User: What chemical problem does this site on ferritin from a Bacteroidota bacterium pose for a nanobody?

Model: It is a mostly helical surface where acidic side chains lie among aromatic and aliphatic ones. A binder has to cover the nonpolar patches without stranding charged groups away from water. The structures and binding effects here are all a model's plausible guesses, not measurements.

User: The target sequence is: MSKKLEEALNEQIREEFYSASYYLSISAWASSQDYNGTASFFMIQVQEEVGHAMKMFNFLFDVESRAIVPALDQPPADFDGLEDAFQKTLKHEKYITGRIHKLVALAREENDYAMENFLQWFVTEQVEEEANMNKVLAQIKMIGGDARAVFMLDRELGQRQAFGGE

The starting nanobody, numbered sequentially along its chain, is: QVQLVESGGGLVQAGGSLRLSCAASGFTFSERAMAWYRQAPGKEREWVAAIAGSGGTTRYADSVKGRFTISRDNAKNTVYLQMNSLKPEDTAVYYCNVQTSSYSEGYGNYWGQGTQVTVSA

The predicted pose of the binder on its target:
Amino acid sequence: MSKKLEEALNEQIREEFYSASYYLSISAWASSQDYNGTASFFMIQVQEEVGHAMKMFNFLFDVESRAIVPALDQPPADFDGLEDAFQKTLKHEKYITGRIHKLVALAREENDYAMENFLQWFVTEQVEEEANMNKVLAQIKMIGGDARAVFMLDRELGQRQAFGGE
Amino acid sequence: QVQLVESGGGLVQAGGSLRLSCAASGFTFSERAMAWYRQAPGKEREWVAAIAGSGGTTRYADSVKGRFTISRDNAKNTVYLQMNSLKPEDTAVYYCNVQTSSYSEGYGNYWGQGTQVTVSA
């Protein structure tokens, strides 16, 4: 693995941990608003983002390289309701998708086939991440601010379970 | 237990078409993104396409864009790969894929046994 790829993947590990921190901030905000279903939904997302970061972390040692534990920026603490929270989540997921695609392009440019193959897992994962957030946003927009419907959607979001029957 | 069974491979002339199918079981199919990979002789397995659980979002490798179409039928728990304008370079074993996201199990992959696609010049 080149030094350039090692540094780029370490930067991506920071971005994945930042995503976990971001979604933890949304979960904390949702809890403060009595959106307990939404809080639970984002706690599962936190766990998944930590898993994404750890998958990259482990890959660096698998290829005889090194991970560096990052410092993280402060995520946003306040949101203008459920729609704003999910819009910001989708925007962030699209940003991460763009970063993953750039890493794939860099791995191809350097003919690092192990890195390119490794990154394809994340390409598929981002397809699902964006699709999930678009689905929730479509539901939120259909509700149009009806308080009863918002309560029911929040309860539905709380039914989310981790993949694989955990 | 997760099971993935590919079918629809075969021998075809360059410029021809094939449709691959993958029957899936052992998980909530409509909630999971599915992907196709391929492995040519002596090469590493490469990603080809992915489709979101809803079917609303797709992604393709540059080498297959405009020629291949991934789709799914959530009522039949089946994902498809329509392959048009096939080239000898498309010759490979094609694998269906679903990913694990269990933190305790590690973030990995489930694979089918594969189906052979051979494109003659």

How does it sit?

Model: Framework Y37 and W47 rest against target Q120, CDR1 and CDR2 meet target E128 and V127, and CDR3 covers target W121. Each candidate is compared with the current lead, initially this design.

User: Evaluate S to Y at position 101: better binder, worse, or equivalent?

Model: A far worse binder, the model predicts. This CDR3 serine only grazes target E48 and F163, and with tyrosine no reliable pose emerges. The ring may fit poorly in this acidic corner.

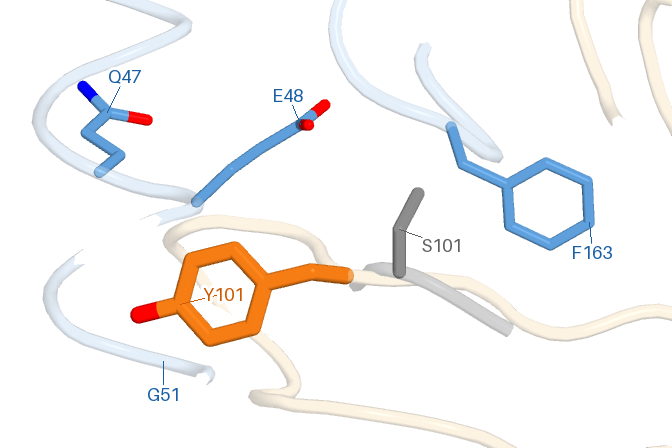
S to Y at 101 near target E48 and F163, with the old side chain gray, the new orange and target residues blue. Only one of the repeated predictions is pictured each time, with dashes for its possible hydrogen bonds; some don't hold up in repeat predictions, and the text doesn't count them.

User: What happens to affinity with A to T at 50, S to I at 54 and Y to S at 103?

Model: Predicted affinity falls sharply. In CDR2, A50 sits against target T124 and S54 skims target A131, while CDR3's Y103 brushes target Q47 and G51. The candidate has no dependable placement, and the substitutions cannot be separated.

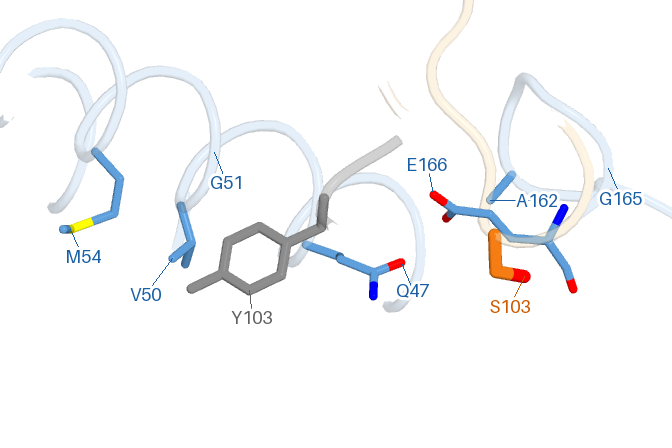
Y to S at 103, overlaid on the earlier pose near target Q47, G51 and M54.

User: Do G to K at 53 and Q to F at 99 make it bind better?

Model: No, it is predicted to bind much worse, with no convincing pose. The backbone of G53 hydrogen-bonds to target E128, and CDR3's Q99 to target E125 and the W121 backbone. Phenylalanine cannot make those side-chain bonds, though either substitution could be responsible.

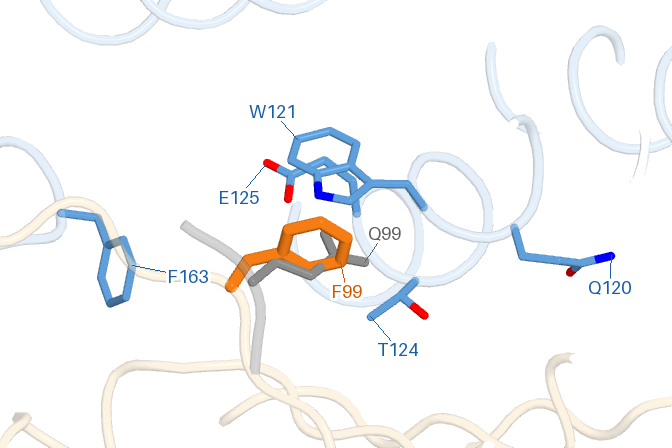
Q to F at 99, overlaid on the earlier pose near target W121, T124 and E125.

User: Would you expect Q to F at 99 with G to N at 53 to help engagement?

Model: No, it should hinder engagement severely. The model again cannot place the binder. Both candidates give up glycine's compactness and glutamine's amide, so the cause stays ambiguous.

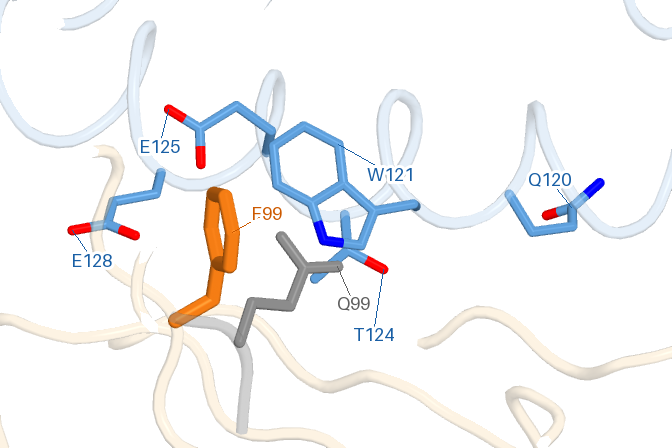
Q to F at 99 among target W121, T124 and E125.

User: Is I to V at 51 better, worse, or equivalent?

Model: About equivalent in the prediction. Either CDR2 side chain only brushes target V127. Binder R32 gains a salt bridge to target E125, while Y107 loses its packing with target K55. The starting design remains the current lead.

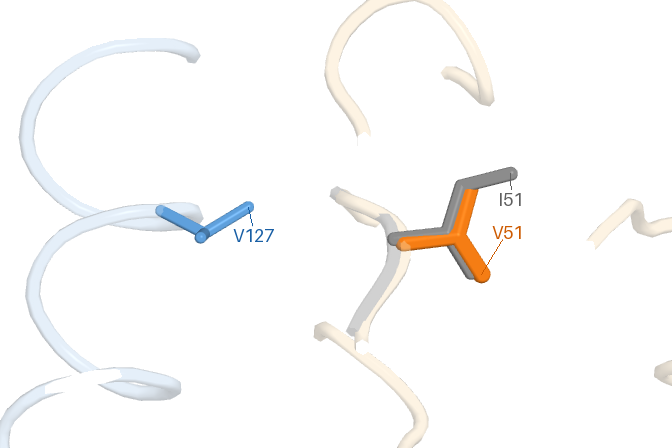
I to V at 51 beside target V127.

User: How does affinity respond to A to I at 50, S to F at 54 and S to G at 101?

Model: Computed affinity drops steeply, and no trustworthy pose remains. Isoleucine might crowd target T124, which alanine already touches, but the serines' light contacts with target A131 and E48 are altered too.

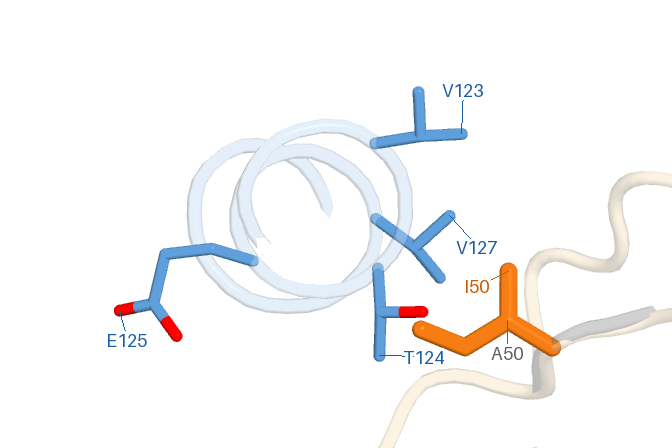
A to I at 50, overlaid on the earlier pose near target V123, T124 and V127.

User: Does G to R at 53 alone improve binding?

Model: No, predicted binding is far worse, without a settled pose. Arginine looks a natural partner for target E128, but glycine's backbone already bonds there. Given the lysine and asparagine candidates too, this spot may need glycine's small size or flexibility.

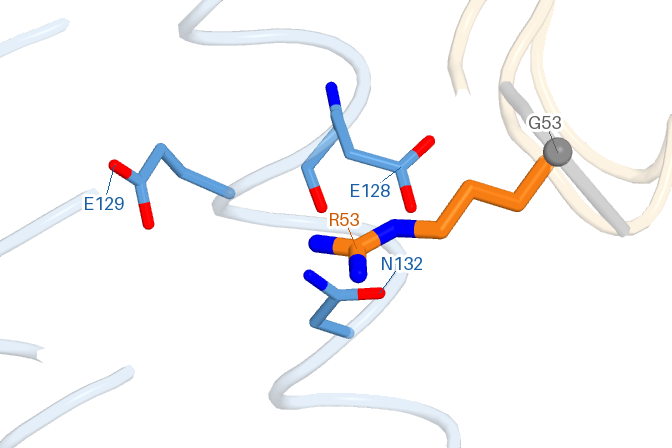
G to R at 53, overlaid on the earlier pose near target E128, E129 and N132.

User: Should S to K at 101 help it engage?

Model: Yes, it should help, and this becomes the current lead. Where serine hardly reaches, lysine forms salt bridges with target E48 and E125, although Y107 and G108 lose backbone bonds to the target. A flexible cation seems to suit these acids as tyrosine does not.

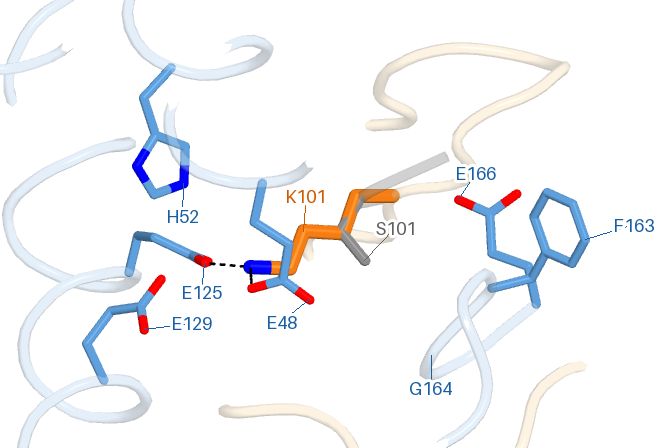
S to K at 101 among target E48, E125 and F163.

User: Evaluate F to L at 27, R to I at 59 and S to A at 104.

Model: A much worse binder by prediction, with no credible pose. F27 in CDR1 and S104 in CDR3 lack steady target contacts, whereas CDR2's R59 leans on target V127 and pairs with E130. Losing that arginine is a plausible but unproven cause.

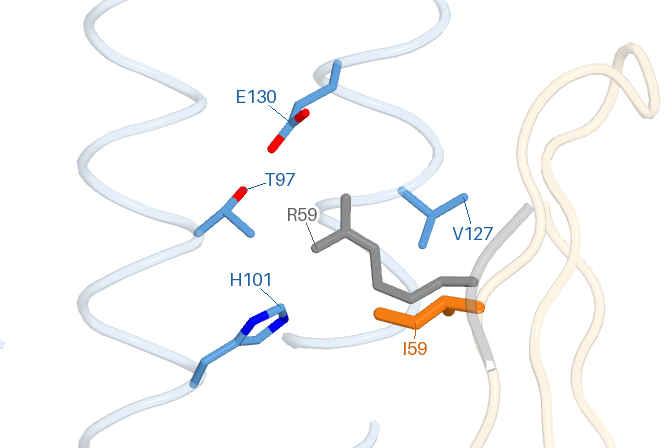
R to I at 59 near target H101, V127 and E130.

User: What happens to affinity with T to E at 57?

Model: Predicted affinity rises, making this the current lead. The CDR2 threonine rests on target V127, while glutamate reaches along the helix to A131 and hydrogen-bonds to N134. Binder Q99 also regains its bond to target E125. These gains apparently outweigh the like charge of nearby target E130.

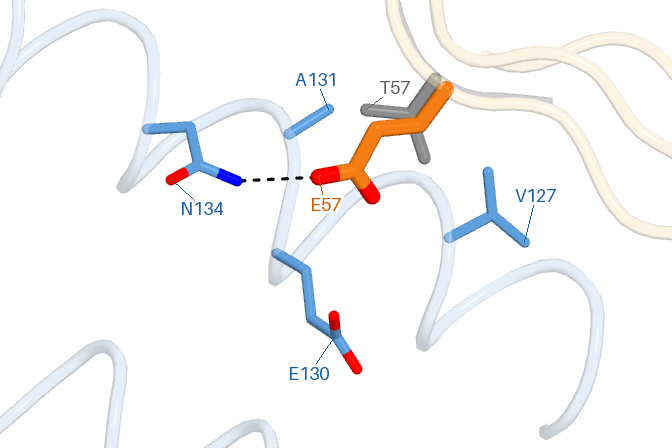
T to E at 57 among target V127, E130, A131 and N134.

User: Do A to G at 52, T to S at 100 and Y to I at 103 improve binding?

Model: Yes, predicted binding goes up greatly, and all three enter the current lead. Isoleucine meets target Q47, where tyrosine has no steady contact in the previous lead. Positions 52 and 100 still only skim the target, but CDR1 engages target E128 through an R32 salt bridge and the A33 backbone. Smaller side chains may let the loops settle, though none earns individual credit.

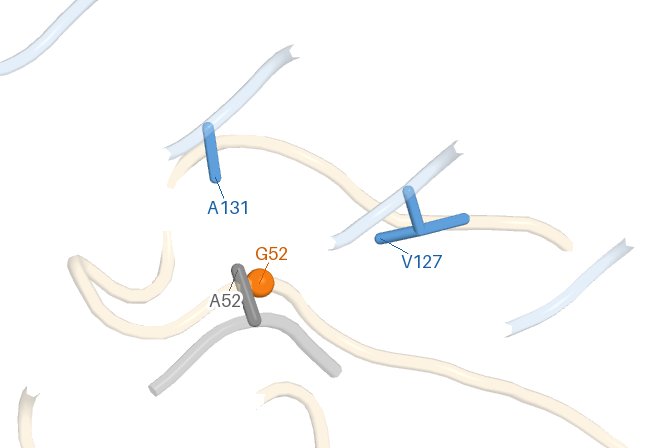
A to G at 52 near target V127 and A131.

User: Would you expect R to H at 32, S to W at 102 and Y to F at 107 to help?

Model: No, they should hinder engagement badly. Tryptophan reaches target F163, and phenylalanine keeps tyrosine's backbone bonds while adding contact with target E48 and H52. Histidine, however, loses arginine's salt bridge to target E128, which may be the larger effect.

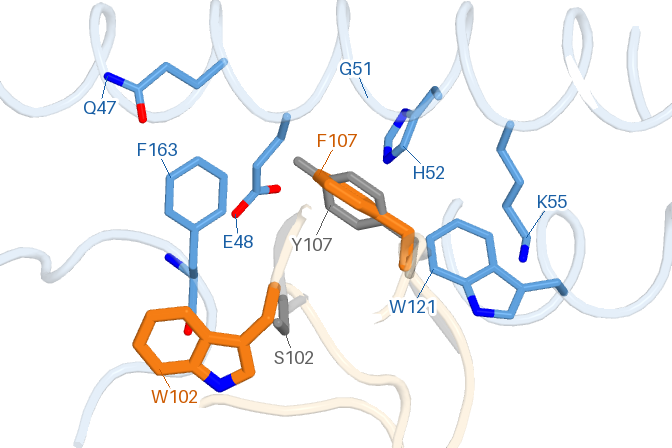
Y to F at 107 and S to W at 102 near target H52, W121 and F163.

User: Is S to E at 104 better, worse, or equivalent?

Model: Equivalent, as modelled, so the current lead stays. Serine just grazes target E166 and glutamate holds no lasting contact, probably facing solvent.

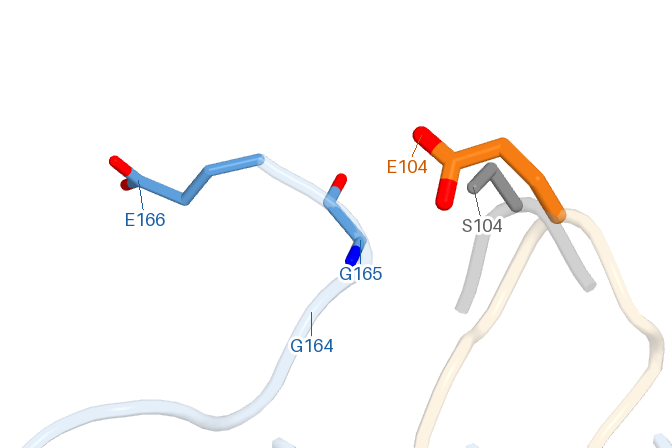
S to E at 104 near target G164, G165 and E166.

User: What do Q to N at 99 and G to K at 108 do to affinity?

Model: Predicted affinity holds steady, and neither is carried forward from this candidate. Asparagine keeps the bond to target E125 and trades contact with T124 for hydrogen bonds to W121. CDR3's lysine simply retains glycine's backbone bond to target W121.

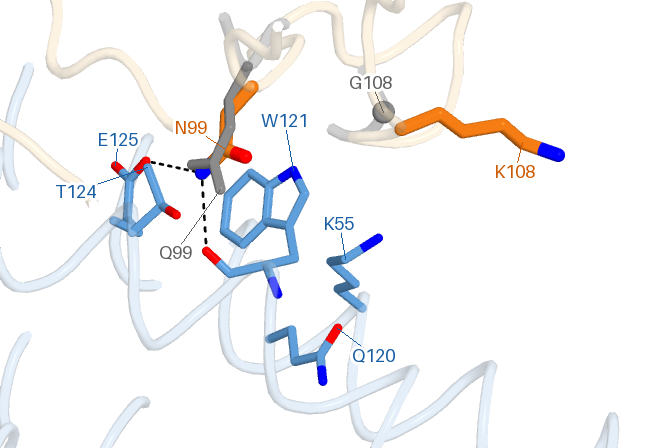
Q to N at 99 and G to K at 108 near target W121 and E125.

User: Does A to H at 50 make it bind better?

Model: No, it is predicted to bind far worse. Histidine adds contact with target V123 and V127 and a hydrogen bond to T124, but binder W47 loses its hold on V123 and T124. Together with the threonine and isoleucine candidates, this suggests little room beyond alanine.

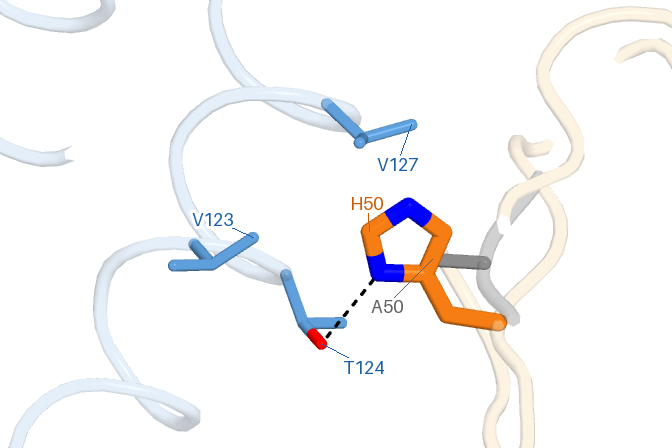
A to H at 50 against target V123, T124 and V127.

User: Should Q to N at 99 with Y to L at 107 help engagement?

Model: Yes, it should help, and both join the current lead. Leucine keeps tyrosine's backbone bonds and its contact with target G51 and W121, while also nestling against H52 and K55. Asparagine again bonds to target W121 and E125. Its earlier neutral pairing hints that leucine matters, but neither appears alone.

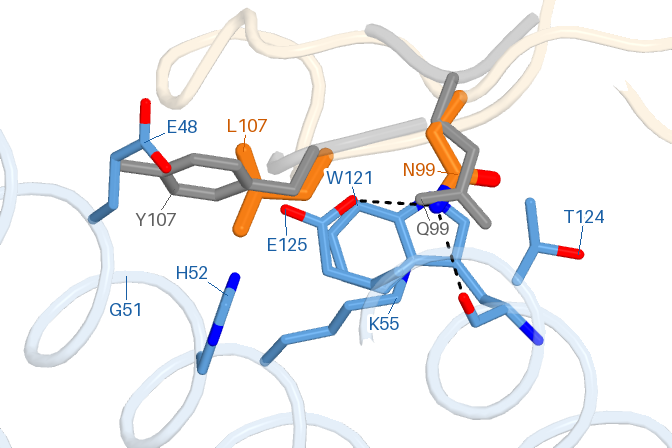
Y to L at 107 and Q to N at 99 near target H52, K55, W121 and E125.

User: Evaluate A to H at 50 with L to S at 107.

Model: A far worse binder, the model suggests, lacking any firm pose. Serine is presumably too small to fill leucine's place between target H52 and W121. Histidine at 50 is already costly alone, so serine's share is unknown.

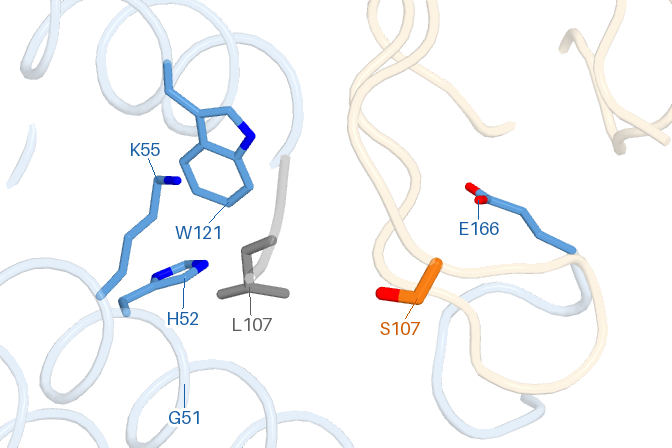
L to S at 107, overlaid on the earlier pose near target H52, K55 and W121.

User: What happens to affinity with I to F at 51?

Model: Predicted affinity falls, and the current lead stays. Both side chains only brush target V127, so the effect looks indirect. Despite new contacts elsewhere, binder A50 parts from target T124 and E44 loses a bond to target N117, perhaps because the ring shifts CDR2.

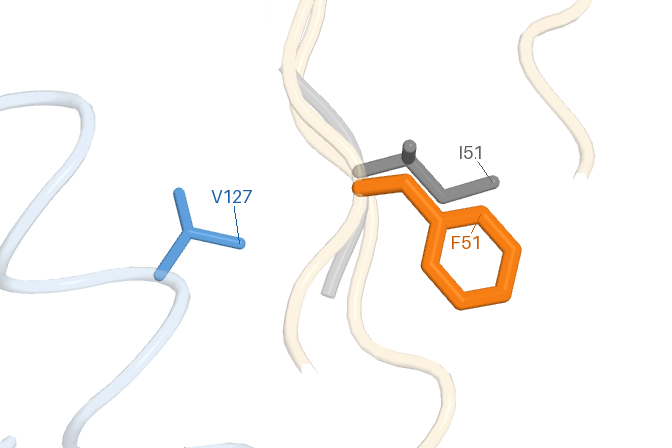
I to F at 51 beside target V127.

User: Which design is best overall?

Model: The candidate that adds N99 and L107, also carrying G52, E57, S100, K101 and I103. It is predicted to bind far better than the start, with a confidently modelled interface.

Its sequence is: QVQLVESGGGLVQAGGSLRLSCAASGFTFSERAMAWYRQAPGKEREWVAAIGGSGGETRYADSVKGRFTISRDNAKNTVYLQMNSLKPEDTAVYYCNVNSKSISEGLGNYWGQGTQVTVSA

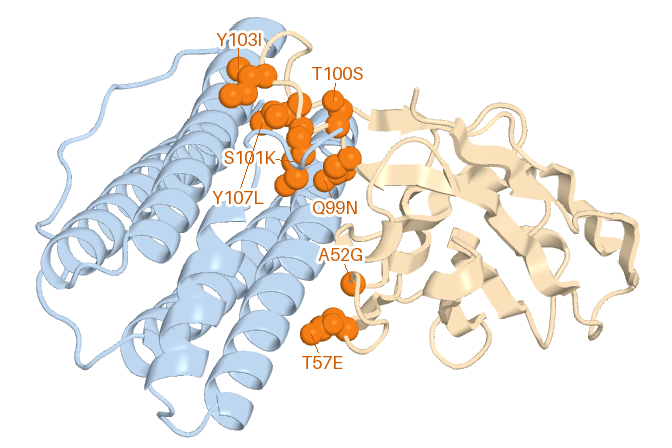
The final complex, with the target pale blue, the binder pale orange and side chains differing from the start as orange spheres.

User: So what does this target want from a binder?

Model: The predictions favor cations that reach its acids: binder K101 for target E48, E125 and E128, and R32 for E128 and E166. Around target W121 they favor a hydrogen-bonding amide at 99, a nonpolar side chain such as leucine at 107, and backbone bonds from 106 to 108 to target K55 and W121.

Framework Y37 and W47 cover target Q120, with W47 also holding V123 and T124. At the edge, binder E57 bonds to target N134, and R59 now meets target H101.

The predictions argue against enlarging binder A50, replacing G53, or putting phenylalanine at 51 or tyrosine at 101. Less certainly, they discourage losing either arginine or the amide at 99. Added contacts can still come at a predicted cost when existing ones are displaced.